# Mutating a minibinder against a plasmid stabilization protein

The target was a plasmid stabilization protein from Bacteroidota.

Target sequence: MDSDWTVLWTPRARTSYFTVLDYLHEDWTAKEIEQFINRVELVLKAIRKSPKLFPASKFNKKVRKAFIDKNNSLFYSANSYQNQITVLTFYDNRQNHQNFKI

Starting binder sequence: MKKKKFELEKIETTRKDEDGKEIIVDAAEIVDESKKKNKKKPRYYKVVELYYEPGSDFAKFQKIEIPAEKIEKIKKELGLKSVSDAIKELLQ

Modelled complex:
């Protein structure tokens, strides 16, 4: 199976990723930070192999939500025309979903 | 009371691609405190790096593990004040 998918991160994804690292640094240990980083890597590798692995959002069919851990999810899109996966943002699973916008 | 068992230090730098164009690098250094027993320095410095390619608003991701011995050598040889400066040099 040829998986030449490019993974790109939006500015919002970059900012939210470092925001997660900051909050983990404040309240958690190096082990939890490493676990988060490793889980993100594993999820993105899985998405590269199967871009439609995770379900599409009911509010936007072009946006998919991948579970990272109990506190964090990753939103992404997959464009099969360009073989491009775009990481859109990280999201705190404990937030009120009615106010969340991509 | 548990105090900070690890360091998280953010590094902003630029480096050049093969065409000589500068790319912006946002990185975070994470010191591995799991090997701290009887230690004078950590075994590895872990850096997560988000970098921009020329002509793109989008970043790519890379995780790098750097042996502490390499960083300390660079720091000493260049007379740098901090581990972060030495990591910044290496990333350039």
């Amino acid at each position: 199976m040829d998986s030449d998918w490019t993974v790109l991160w939006t500015p919002r994804a970059r900012t939210s990723y470092f925001t997660v690292l900051d909050y983990l640094h404040e309240d958690w240990t190096a082990k939890e930070i490493e676990q988060f980083i490793n889980r993100v890597e594993l999820v993105l590798k899985a998405i590269r192999k199967s871009p439609k692995l995770f379900p599409a959002s009911k509010f936007n069919k072009k946006v998919r939500k991948a579970f990272i851990d109990k506190n964090n999810s990753l939103f992404y899109s997959a464009n099969s025309y360009q073989n491009q996966i775009t990481v859109l943002t990280f999201y705190d699973n404990r937030q009120n979903h009615q106010n969340f916008k991509i | 009371m548990k105090k900070k068992k690890f360091e998280l230090e953010k590094i902003e730098t630029t480096r050049k691609d093969e065409d000589g164009k500068e790319i912006i690098v946002d990185a975070a250094e994470i010191v591995d405190e799991s090997k701290k027993k009887n230690k004078k320095k950590p075994r590895y410095y872990k850096v997560v790096e988000l970098y921009y390619e020329p002509g793109s608003d989008f970043a790519k991701f890379q995780k790098i593990e750097i042996p502490a011995e390499k960083i300390e050598k660079i720091k000493k040889e260049l007379g740098l004040k901090s581990v972060s400066d030495a990591i910044k040099e290496l990333l350039q």

All structures and effects on binding described here were computed by a predictive model, and none was measured in a laboratory.

## F6->K

The first design placed lysine at binder F6, a loop residue that rested against target H25, W28, T29, A30 and I33. The mutation was disfavored by the calculation, and the starting design remained the current lead. The variant could not be placed reliably on the target, so its contacts were unknown. A flexible, charged side chain probably could not replace the broad packing surface of an aromatic ring.

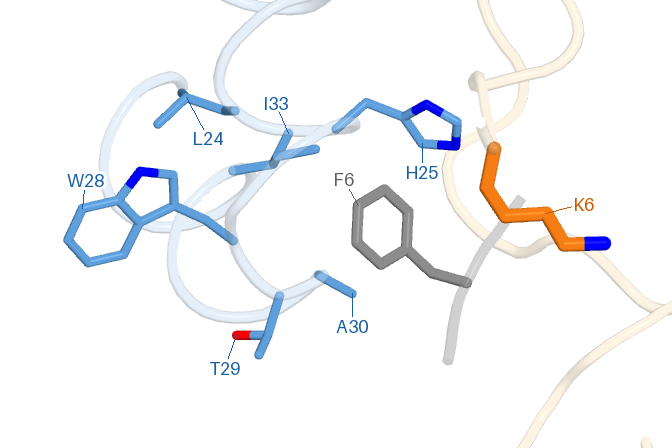
F6->K, overlaid on the earlier pose, with the old side chain in gray, the new one in orange, and target L24, H25, W28, T29, A30 and I33 in blue. Here and below, any dashes link polar atoms that lie close in one sampled model; the text follows the consensus of the predictions, so the two can differ.

## E7->Y

Binder E7, in the first strand, only grazed target H25 and was changed to tyrosine. The mutation was predicted to be tolerated, with essentially no effect, and was not kept. The tyrosine found no consistent partner on the target, suggesting that this side chain lay outside the working interface.

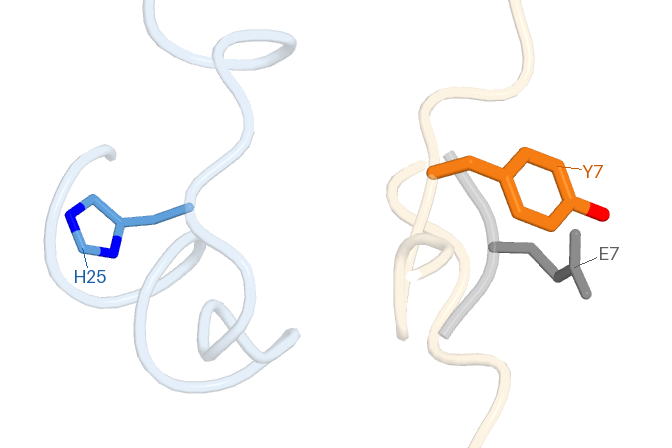
E7->Y, shown with target H25.

## A28->S

In the second strand, binder A28 lay against target F18. Replacing it with serine was predicted to impair binding, so alanine stayed. No dependable arrangement of the complex emerged. Serine adds only a hydroxyl, but that group may have been costly to withdraw from water beside a nonpolar ring.

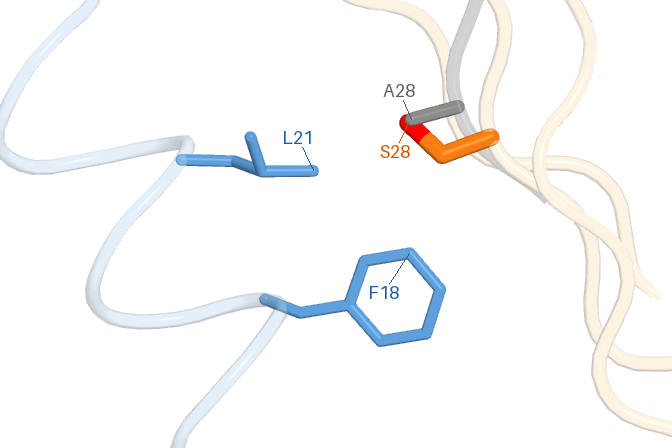
A28->S, shown with target F18 and L21.

## F6->Y

This design put tyrosine in place of binder F6, whose ring touched target H25, W28, T29, A30 and I33. The result was a predicted gain, and the design became the current lead.

Y6 kept those neighbors, added target L24, and formed hydrogen bonds to the backbone of target L21 and H25. Nearby, binder L8 exchanged its contacts with target H25 for packing against D22. Tyrosine probably suited the site because it preserved the aromatic ring while offering a hydroxyl to accessible backbone groups.

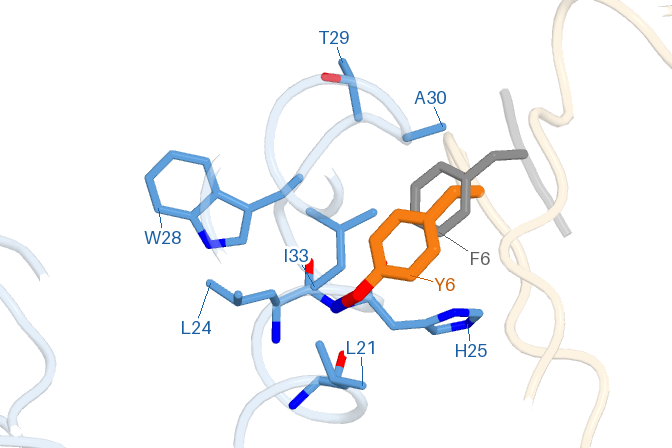
F6->Y among target L21, L24, H25, W28, T29, A30 and I33.

## L50->F

Binder L50, a third-strand residue in contact with target W9, R14 and F18, was mutated to phenylalanine. The calculation strongly favored this design, which became the current lead and carried both Y6 and F50.

The new ring retained the leucine's partners and also reached target Y17, while binder A28 regained a contact with target F18. The larger, flat side chain likely filled this aromatic-rich site more completely. Such a ring can also lie favorably against arginine.

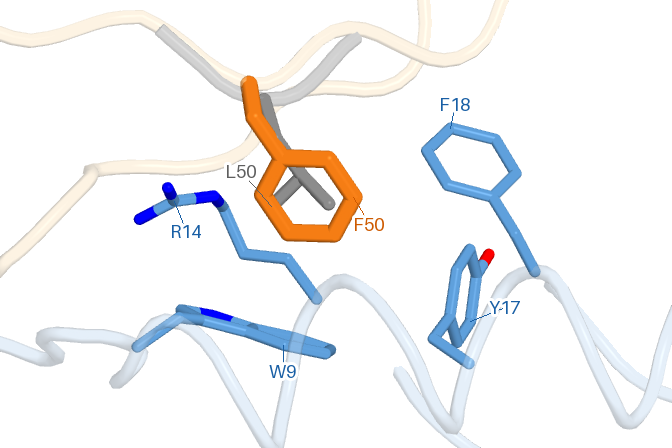
L50->F among target W9, R14, Y17 and F18.

## K46->V

Also in the third strand, binder K46 lay against target E34 and formed a salt bridge with it. Mutation to valine brought a large predicted loss and was not adopted. Valine still touched E34 but could not pair with its charge. The likely cost was replacing a complementary positive group with a short hydrocarbon beside a carboxylate.

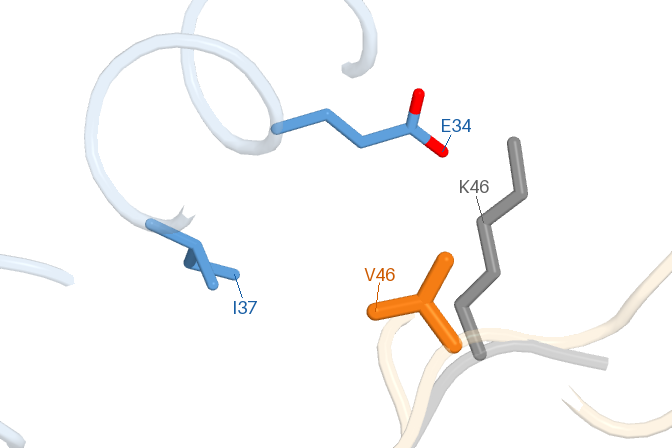
K46->V, shown with target E34 and I37.

## I30->Q

Glutamine was tried at binder I30, a second-strand residue that sat against target I33 and I37 in the current lead. The predicted effect was strongly negative, and isoleucine was retained. Q30 made no lasting contact with the target, and the binder shifted position. The target's isoleucines probably needed a hydrophobic partner, a role that a polar amide fills poorly.

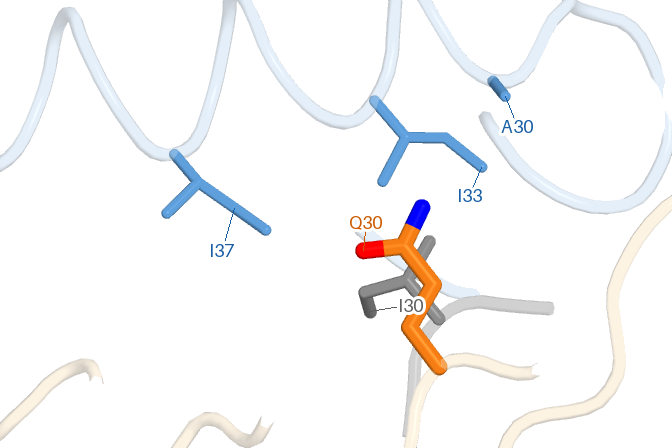
I30->Q, shown with target A30, I33 and I37.

## F61->V

Binder F61, in the fourth strand, touched target W9 and Y17. Substituting valine was predicted to be highly damaging, so the current lead stood. V61 reached W9 but no longer Y17, and a salt bridge gained between binder D26 and target R14 did not compensate. Valine was presumably too small to span the two aromatic residues.

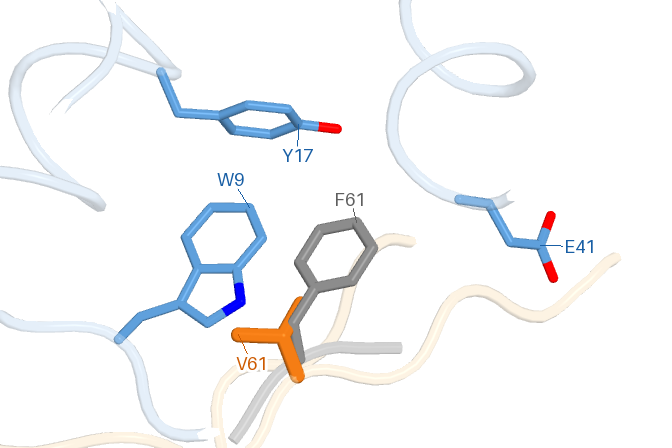
F61->V, shown with target W9, Y17 and E41.

## K3->Y

Near the binder's amino terminus, loop residue K3 made only glancing contact with target E26. A tyrosine here was predicted to impair binding and was set aside. Y3 touched E26 just as lightly, while binder K5 lost contact with target T29 and binder Y6 with target L21. Removing a positive charge near E26 may have mattered, but the contacts offered no clear explanation.

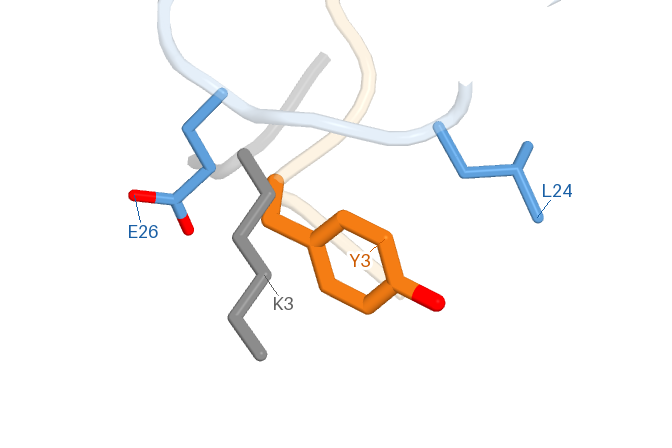
K3->Y, shown with target L24 and E26.

## D26->F

Binder D26, in the second strand, merely brushed target F18 in the current lead and was replaced with phenylalanine. The calculation strongly disfavored the design, and aspartate stayed.

F26 did settle against F18, but the binder moved on the target. Binder Y44 and Y52 gained hydrogen bonds to target E34 and R14, respectively, while the amino-terminal loop lost contacts. Accommodating the bulky ring may have compromised the overall fit.

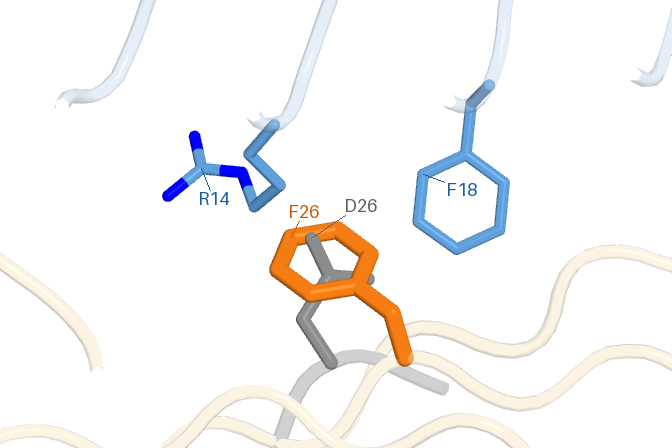
D26->F, shown with target R14 and F18.

## V48->Y

Tyrosine next replaced binder V48, a third-strand residue resting on target I37. This produced a large predicted loss and was not carried forward. Y48 still contacted I37 but acquired no further partner. The space between the strand and the target helix may have suited a compact side chain, although the contacts alone did not account for so large an effect.

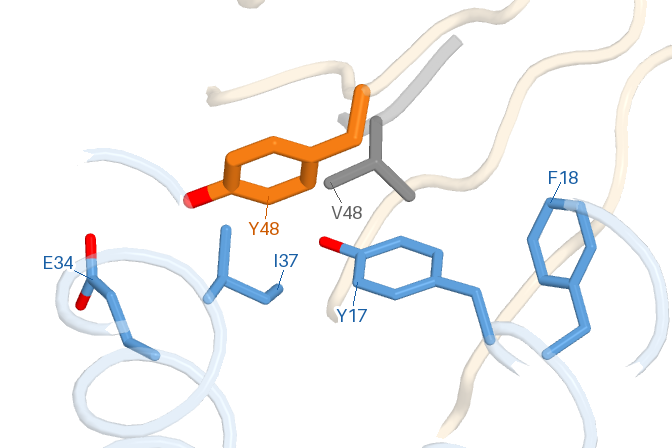
V48->Y, shown with target Y17, F18, E34 and I37.

## I30->T

Binder I30, the neighbor of target I33 and I37, was this time changed to threonine. The mutation was predicted to impair binding severely, leaving the current lead unchanged. T30 held on to I37 but lost I33. Threonine branches like isoleucine but is shorter and more polar. Together with the glutamine result, this suggested that the site needed sufficient nonpolar bulk.

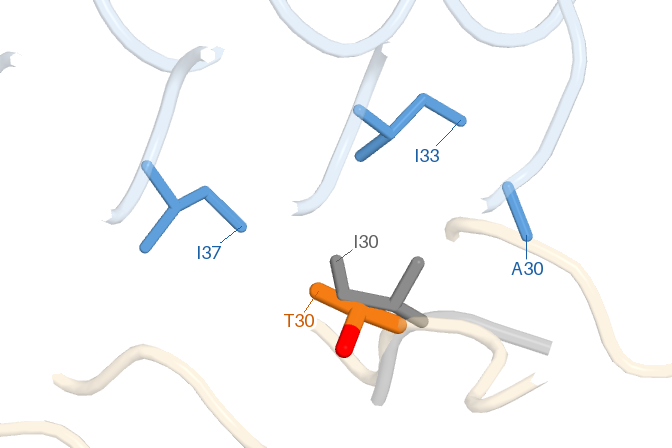
I30->T, shown with target A30, I33 and I37.

## K63->D

In the fourth strand, binder K63 touched target I37, hydrogen-bonded to N38 and formed a salt bridge with E41. Mutation to aspartate had a strongly negative predicted effect, and lysine was kept.

D63 still touched I37, but both polar interactions disappeared and its negative charge sat close to that of E41. The salt bridge between binder K46 and target E34 was also lost. Turning attraction into repulsion along this acidic helix was the probable cause.

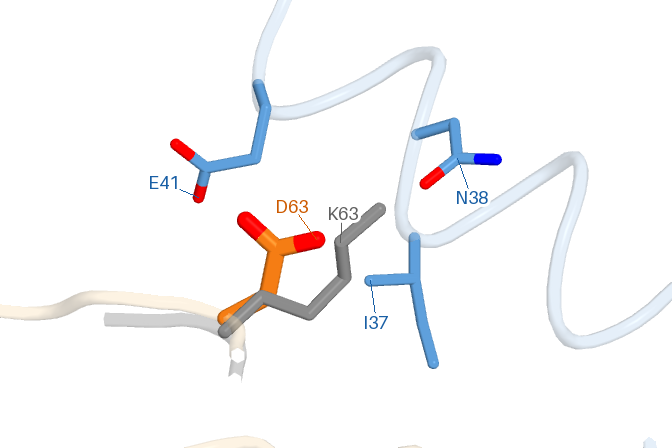
K63->D, shown with target I37, N38 and E41.

## F50->E

Binder F50, surrounded by target W9, R14, Y17 and F18, was mutated to glutamate. The change was predicted to be very damaging, and phenylalanine remained. The calculation yielded no trustworthy placement of the binder. Although glutamate could in principle pair with R14, the predicted order of phenylalanine, then leucine, then glutamate implied that filling the site with nonpolar surface mattered more.

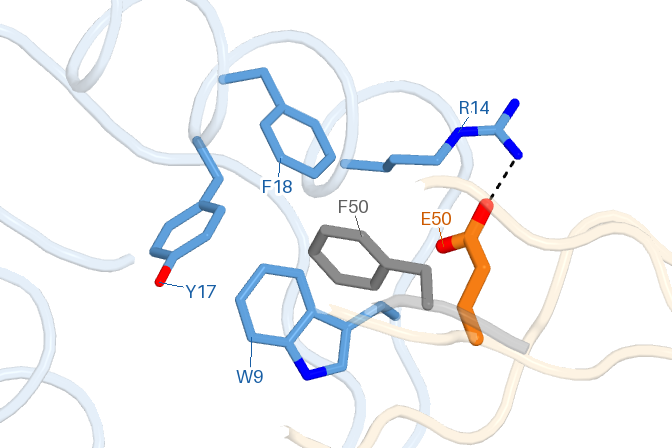
F50->E, shown with target W9, R14, Y17 and F18.

## E29->F

Binder E29, in the second strand, had no persistent contact with the target. Replacing it with phenylalanine was predicted to be advantageous, and this design became the current lead.

F29 had no persistent contact either, so direct packing did not explain the gain, which may have arisen within the binder. Elsewhere, binder K4 and Y6 gained packing against target H25, and Y6 gained a hydrogen bond to the backbone of target W28. K4 gave up target L24, and Y6 gave up target L21. Similar losses had accompanied several disfavored designs, so they were probably not the main cause of those outcomes.

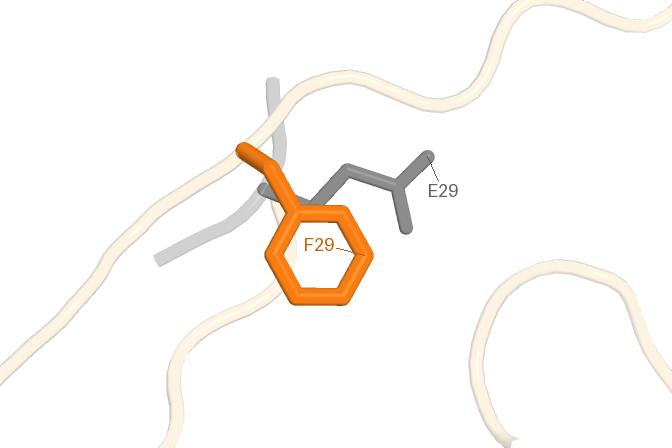
E29->F, with no target residue near enough to be drawn.

## F58->L

Binder F58, in a loop, lay against target L8, T10 and T86. Leucine in its place was predicted to be tolerated, with no appreciable gain or loss, and the current lead was retained. L58 kept target L8 and T10 but did not reach T86, suggesting that the T86 contact contributed little.

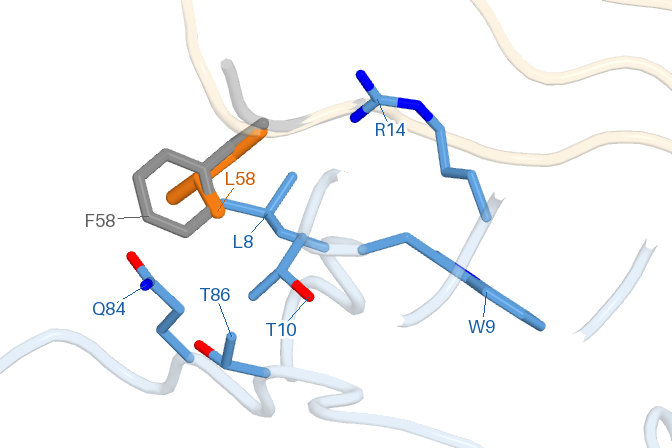
F58->L, shown with target L8, W9, T10, R14, Q84 and T86.

## The combined design: F6->Y, E29->F and L50->F

The best design overall carried these three mutations. It showed a large predicted gain over the starting binder, and its interface was modelled with confidence.

Final binder sequence: MKKKKYELEKIETTRKDEDGKEIIVDAAFIVDESKKKNKKKPRYYKVVEFYYEPGSDFAKFQKIEIPAEKIEKIKKELGLKSVSDAIKELLQ

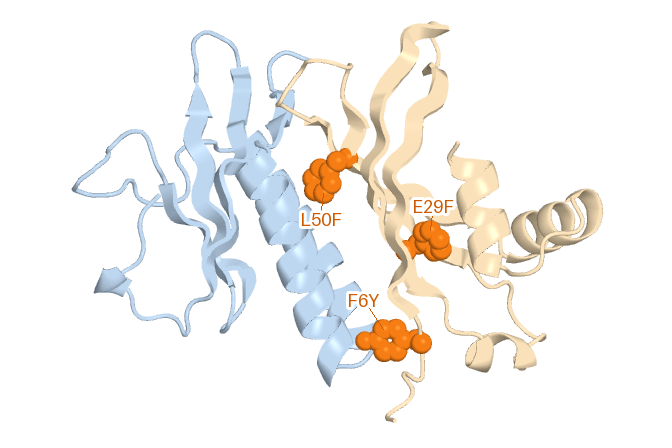
The whole final complex, with the target in pale blue, the binder in pale orange, and the side chains from F6->Y, E29->F and L50->F as orange spheres.

## What the target wanted from a binder

The predictions favored aromatic side chains at binder positions 50 and 61, against target W9 and Y17, with F50 also covering target R14 and F18. At binder position 6 they favored tyrosine, which combined packing between target H25 and I33 with hydrogen bonding to the backbone. Nonpolar residues of fitting size were preferred in between: binder A28 on target F18, binder I30 on target I33, and binder V48 on target I37. Binder A59 paired with the backbone of target W9 in both the starting and final designs, and neighboring position 58 accepted leucine or phenylalanine.

Along the target's acidic helix, the calculation favored lysine at binder position 63, opposite target E41, and at position 46, although the latter's salt bridge to target E34 was not among the final contacts. It also favored phenylalanine at binder position 29, apparently for an indirect reason.

The predictions argued against lysine at binder position 6, polar or charged replacements at 28, 30 and 50, a small residue at 61, and removing the lysines at 3, 46 or 63. They also disfavored aromatic rings at 26 and 48. Within the interface, a new ring was favored only where it kept the existing packing and reached a further aromatic partner.